The target is a bacterial AXH domain-containing protein.

Target sequence: MVYYCNARGDSPVEEFLDTLDRKAFIKVAAFIQYLAEQGPNLHRPYSDHVRGFLRELRIGSGGNSVRVLYCFMTGSKIVLLHGFLKKDQALRASDIELAENRMRDWKSRIGVESK

Starting antibody Fv, with heavy and light chains each numbered sequentially: VH: QVQLVQSGAEVKKPGSSVKVSCKASGGSFSNVLIGWVRQAPGQGLEWVGSVIPIYGTANYARKFQGRVTITADKSSNIAYMELTSLRFEDTAVYYCARSEIPEYLLLLGKPFFNFDVWGQGTTVTVSS VL: QSALTQPPSASGSPGQSVTISCTGTYNDVNRFDGVSWYQQHAGKVPKLMIFEDSQRPSGVPDRFSGSKSGNTASLTVSGLQAEDEADYYCSSTIRKPKSLVFGGGTKLTVL

All structures and outcomes below are computed by a structural model and have not been checked by measurement.

## Candidate 1

Problem: How does heavy Y104H, in CDR-H3, compare with the starting design?

Solution: It scores below the start. Heavy Y104 rests against target helix residues A29 and Q33. Histidine keeps those contacts and adds a backbone hydrogen bond with Q33, while light D33 comes up against target R22. These gains are not enough, perhaps because the smaller, more polar ring covers the helix less well.

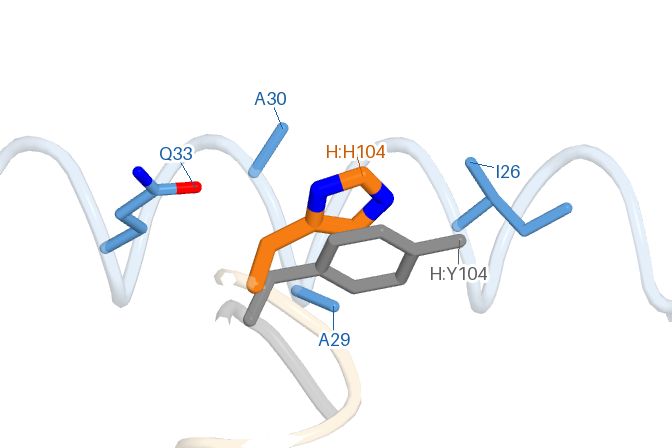
Heavy Y104H is shown beside target I26, A29, A30 and Q33, with the old side chain gray, the new one orange and target residues blue. Dashes in these pictures mark polar contacts in a single prediction; the description keeps to bonds found in a majority of the models.

## Candidate 2

Problem: What happens with light F32M, in CDR-L1?

Solution: The calculation rates it about level with the start, which remains the best design so far. Light F32 lies against target F25, whereas methionine finds no lasting partner. That aromatic pairing appears dispensable.

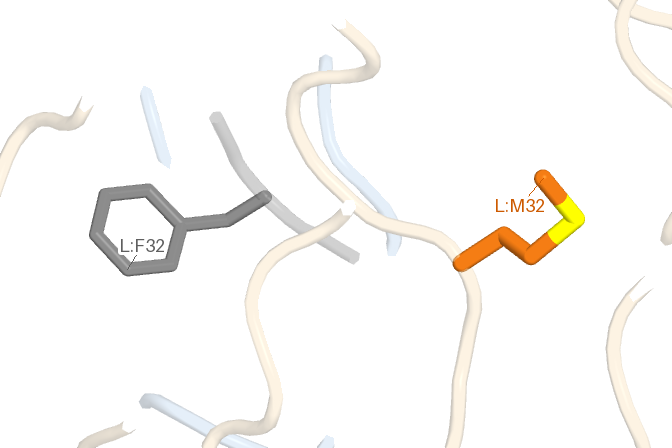
Light F32M is shown with the old binder overlaid on the new pose and no target residue near enough to draw.

## Candidate 3

Problem: How do heavy Y104W, heavy L107R and light K98N fare together?

Solution: The set is disfavored. Tryptophan keeps target A29 and Q33 and also reaches I26. However, arginine at heavy 107 gives up the leucine's contact with target A36, keeping only Q33, and asparagine at light 98, in CDR-L3, loses the salt bridge to target E14. Either loss could outweigh the larger ring's reach, but the three effects cannot be separated.

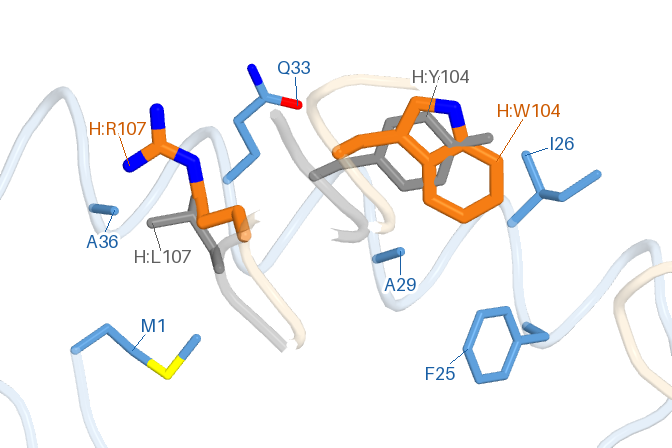
Heavy Y104W and L107R are shown with target M1, F25, I26, A29, Q33 and A36.

## Candidate 4

Problem: What is the effect of combining heavy L108N, light F32I and light D53G?

Solution: This candidate scores far below the start, and the model cannot place it reliably. Heavy L108 normally sits among target Y3, F25, A29 and I32, with a backbone hydrogen bond to Y3. Polar asparagine is a poor chemical match for that hydrophobic patch. Glycine at light 53, in CDR-L2, also removes a salt-bridge partner for target R22, and light 32 loses its ring. The blame may be shared.

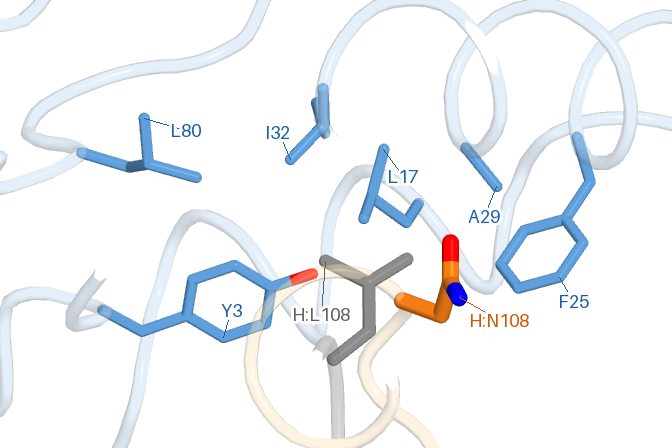
Heavy L108N is shown with target Y3, L17, F25, A29, I32 and L80.

## Candidate 5

Problem: What does heavy Y104V do on its own?

Solution: The calculation strongly disfavors it and yields no dependable pose. Valine is hydrophobic but short, and probably cannot span target A29 and Q33 as tyrosine does. Taken with the histidine result, this suggests that the position needs a large side chain.

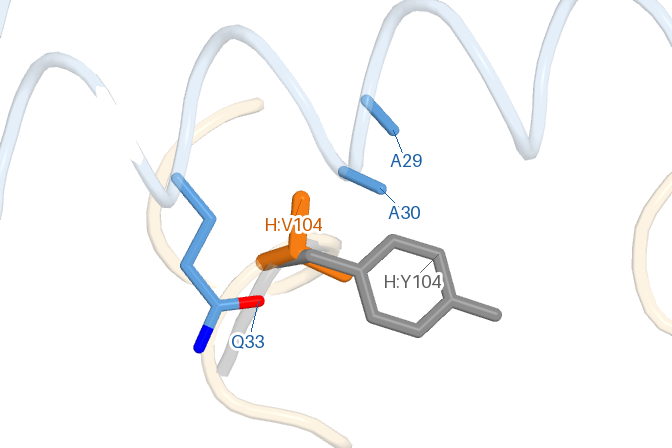
Heavy Y104V is shown with target A29, A30 and Q33.

## Candidate 6

Problem: How does light F32L compare with the best design so far?

Solution: It scores above it and is carried forward. Like methionine, leucine gives up the contact with target F25 and makes no persistent one of its own. The gains are elsewhere: light D33 now lies against target R22 and forms a salt bridge with it, and light R95 adds a hydrogen bond to the backbone of target L17. Leucine may let the light loops settle differently, though its own contacts do not explain why it outdoes methionine.

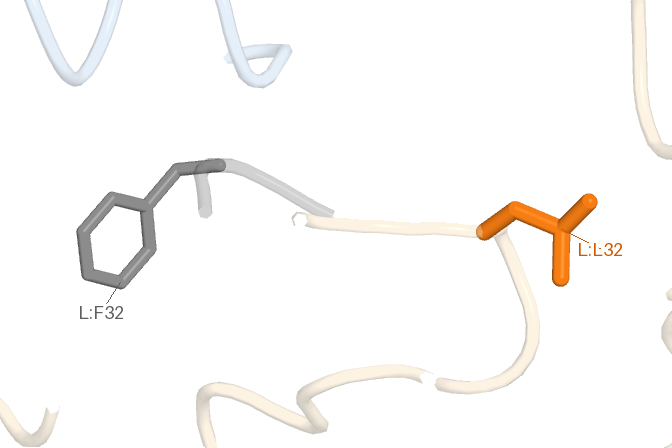
Light F32L is shown with the old binder superimposed on the new pose and no target residue within drawing range.

## Candidate 7

Problem: With light L32 in place, what follows from heavy E103D, heavy K110R and light T93E?

Solution: The trio is favored, and all three mutations join the best design so far. The shorter aspartate at heavy 103 draws back from target Q33 and from the like charge of target E37. Arginine at heavy 110 keeps the salt bridge to target D18 and the contact with F25, but trades the salt bridge to E14 for a hydrogen bond to its backbone. Light E93 makes a salt bridge to target R22, where threonine had no regular contact.

Light K96 meanwhile loses its salt bridge to target E15. Less repulsion and better pairing of R22 are plausible reasons for the gain, but no mutation can be credited alone.

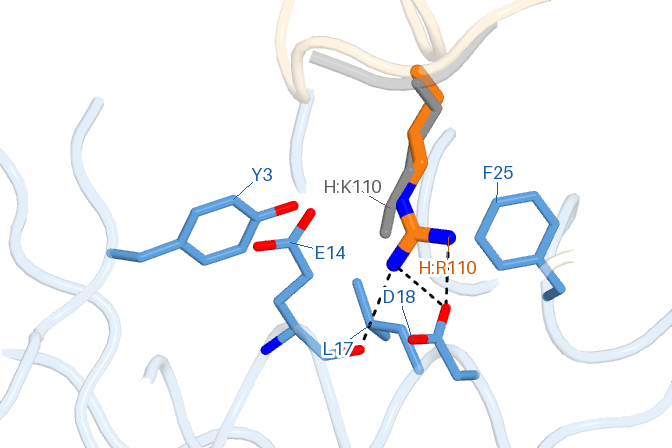
Heavy K110R is shown with target Y3, E14, L17, D18 and F25.

## Candidate 8

Problem: Does heavy S30N, in CDR-H1, change the outcome?

Solution: The score is essentially unchanged, and the mutation is not kept. Neither serine nor asparagine stays in touch with the target, so this polar exchange has little to act on.

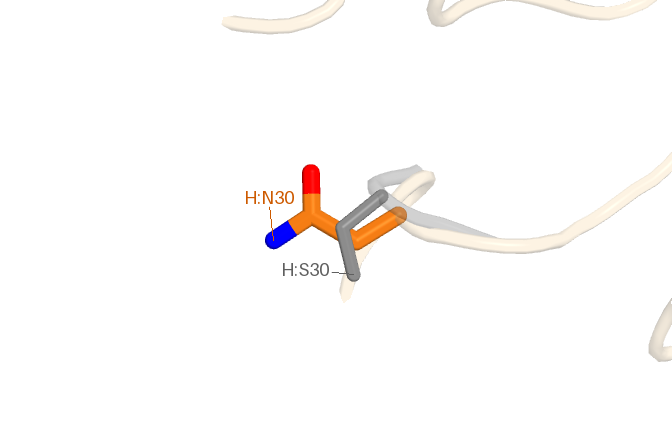
Heavy S30N is shown with no target residue close enough to include.

## Candidate 9

Problem: What about heavy S28T, in the same loop?

Solution: It roughly ties with the best design so far and is left behind. Both side chains lack any sustained target contact. Heavy L105 picks up target I26 elsewhere, without evident benefit.

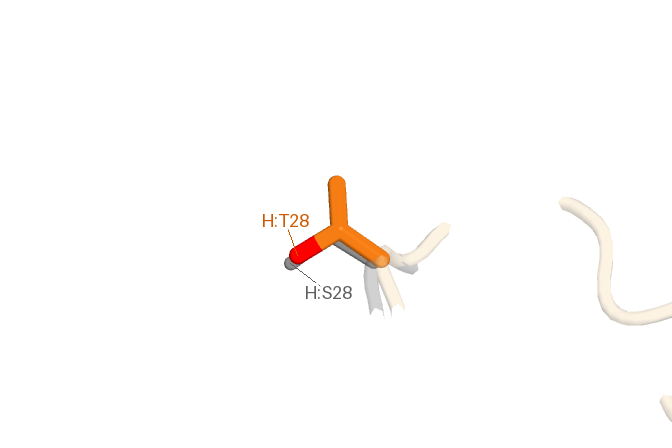
Heavy S28T is shown without target residues, as none lies near enough.

## Candidate 10

Problem: How does light D33G, in CDR-L1, fare?

Solution: It falls far below the best design so far. The aspartate lies against target R22 and pairs with its charge, while glycine hardly reaches it. The salt bridge from light E93 to R22 also disappears, as does the contact of heavy Y104 with target I26. Heavy L107 and L108 gain target A36 and F25 respectively, and light R95 no longer crowds R22, yet these do not compensate. Light D33 seems to hold the acidic cluster around R22 together.

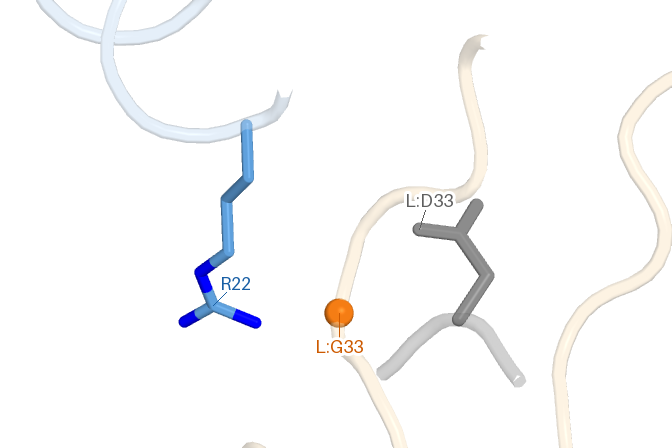
Light D33G is shown with target R22, the old binder overlaid on the new pose.

## Candidate 11

Problem: What does light G34T do one position along?

Solution: The calculation disfavors it. Glycine and threonine both only graze target R22, but neighboring light D33 loses its hold on that arginine, salt bridge included. Heavy Y104 also leaves target I26, although heavy L107 and L108 gain some hydrophobic contacts. Glycine probably allows a loop shape that aims D33 at its partner.

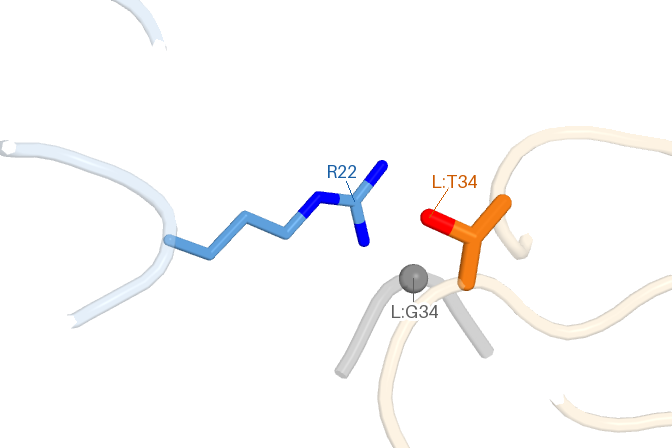
Light G34T is shown with target R22.

## Candidate 12

Problem: What comes of heavy S30N, heavy R110K and light I94V together?

Solution: They score below the best design so far. Lysine regains the salt bridge to target E14 and keeps D18 and F25, but loses the hydrogen bond to the E14 backbone. Heavy 30 and light 94 have no stable target contact before or after. Since S30N was neutral alone, the return to lysine is the likeliest cause, though an indirect effect of I94V remains possible.

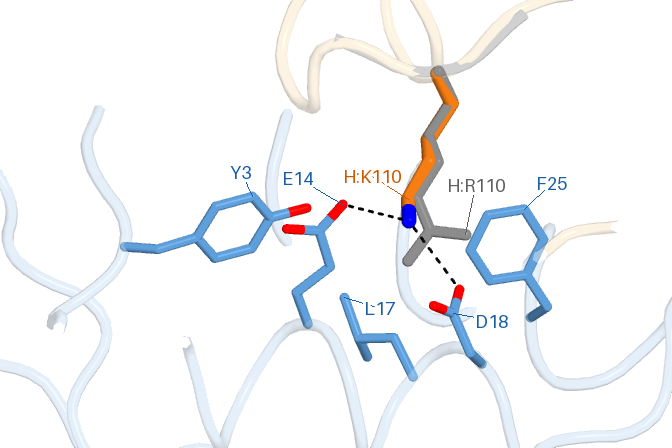
Heavy R110K is shown with target Y3, E14, L17, D18 and F25.

## Candidate 13

Problem: How does the design respond to heavy L108P?

Solution: It is heavily disfavored, and the pose shifts. Leucine contacts target Y3, A29 and I32 and makes a backbone hydrogen bond with Y3. Proline loses all of this and merely brushes target E14. Heavy L107 moves from target M1 and I32 toward Y3 and E14. Proline lacks a backbone NH and restricts the loop's shape, which may explain why a nonpolar replacement still fits so poorly.

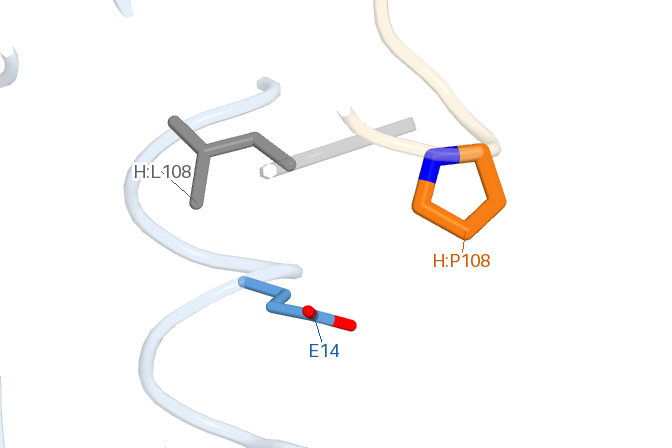
Heavy L108P is shown with target E14, the old binder superimposed on the new pose.

## Candidate 14

Problem: What is the result of heavy R110Y?

Solution: Tyrosine scores above arginine and becomes part of the best design so far. It retains the hydrogen bond to the target E14 backbone and the contact with F25, and replaces the salt bridge to D18 with a hydrogen bond. It also lies against target E14 and L17, while heavy L105 gains target I26. A ring with a polar tip seems to suit this mixed hydrophobic and acidic surface better than a positive charge does.

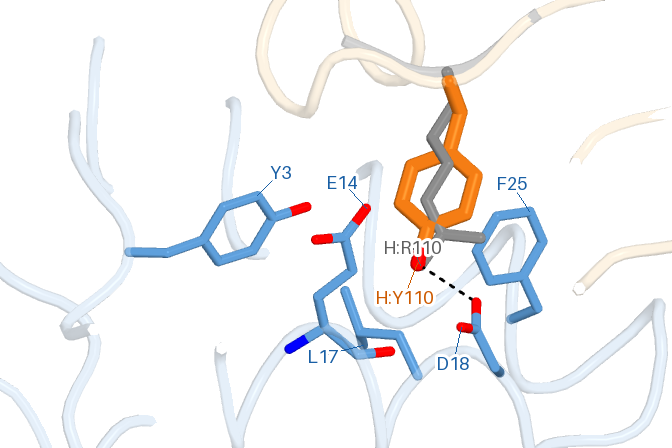
Heavy R110Y is shown with target Y3, E14, L17, D18 and F25.

## Candidate 15

Problem: How do heavy L108F, heavy Y110L and light K96V perform as a group?

Solution: They score far below the best design so far, with no trustworthy placement on the target. Phenylalanine may be too bulky for the leucine's site among target Y3, A29 and I32. Leucine at heavy 110 lacks the hydroxyl for hydrogen bonding near target E14 and D18, and valine removes the lysine that rested against D18. Any of these could contribute.

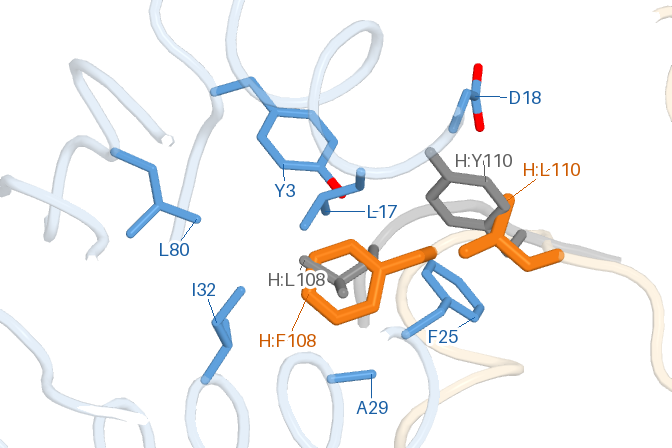
Heavy L108F and Y110L are shown with target Y3, L17, D18, F25, A29, I32 and L80.

## Candidate 16

Problem: What happens with light R31K, light G34P and light K98W?

Solution: The calculation strongly disfavors the combination. Light R31 hydrogen-bonds to the backbone of target L20 and touches D21, whereas lysine loses the bond and scarcely meets D21. Proline presses against target R22 but stiffens the loop. Tryptophan exchanges the salt bridge to target E14 for contact with F25. Heavy Y104, L105 and Y110 each lose some contact too. The new nonpolar contacts apparently cannot replace the lost ones, though no single cause is isolated.

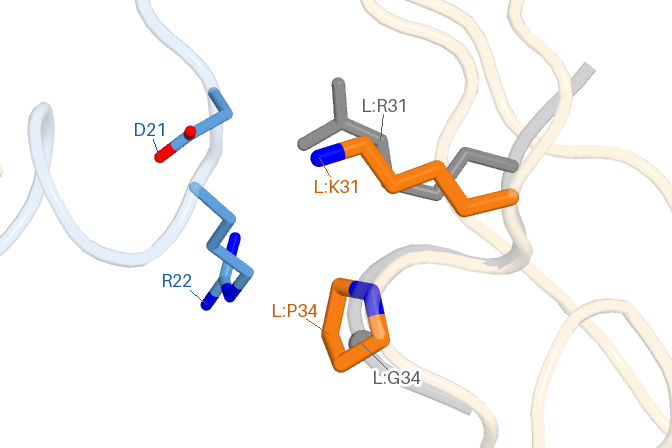
Light R31K and G34P are shown with target D21 and R22, the old binder overlaid on the new pose.

## The resulting design

Candidate 14 is the best overall. It scores far above the start and has a confidently predicted interface. Relative to the start, it carries heavy E103D and K110Y with light F32L and T93E.

Final sequence: VH: QVQLVQSGAEVKKPGSSVKVSCKASGGSFSNVLIGWVRQAPGQGLEWVGSVIPIYGTANYARKFQGRVTITADKSSNIAYMELTSLRFEDTAVYYCARSEIPDYLLLLGYPFFNFDVWGQGTTVTVSS VL: QSALTQPPSASGSPGQSVTISCTGTYNDVNRLDGVSWYQQHAGKVPKLMIFEDSQRPSGVPDRFSGSKSGNTASLTVSGLQAEDEADYYCSSEIRKPKSLVFGGGTKLTVL

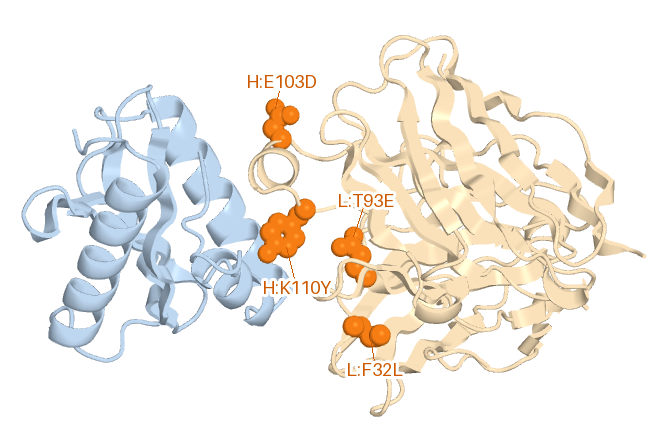
The whole final complex is shown with the target pale blue, the binder pale orange and the side chains that differ from the start as orange spheres.

## What the target wants

The predictions favor a CDR-H3 that covers the target's hydrophobic face. Heavy 104 suits a large aromatic, tyrosine, across target I26, A29, A30 and Q33. Heavy 108 suits leucine among target Y3, A29 and I32, with its backbone bonded to Y3, and heavy L105 and L107 extend the coverage. At heavy 110, tyrosine is favored, combining contact with target L17 and F25 with hydrogen bonds to E14 and D18.

On the light chain, the predictions favor acidic D33, E52 and E93 around target R22, supported by leucine at 32 and glycine at 34. Light R31 and R95 bond to the target backbone at L20, with R95 also reaching L17, and light K98 pairs with target E14. Support for these basic residues comes from contacts and combined mutations only.

The calculation argues against shrinking heavy 104, putting proline at heavy 108, or disturbing light D33 directly or through G34. Conservative swaps at heavy 28 and 30 make little predicted difference.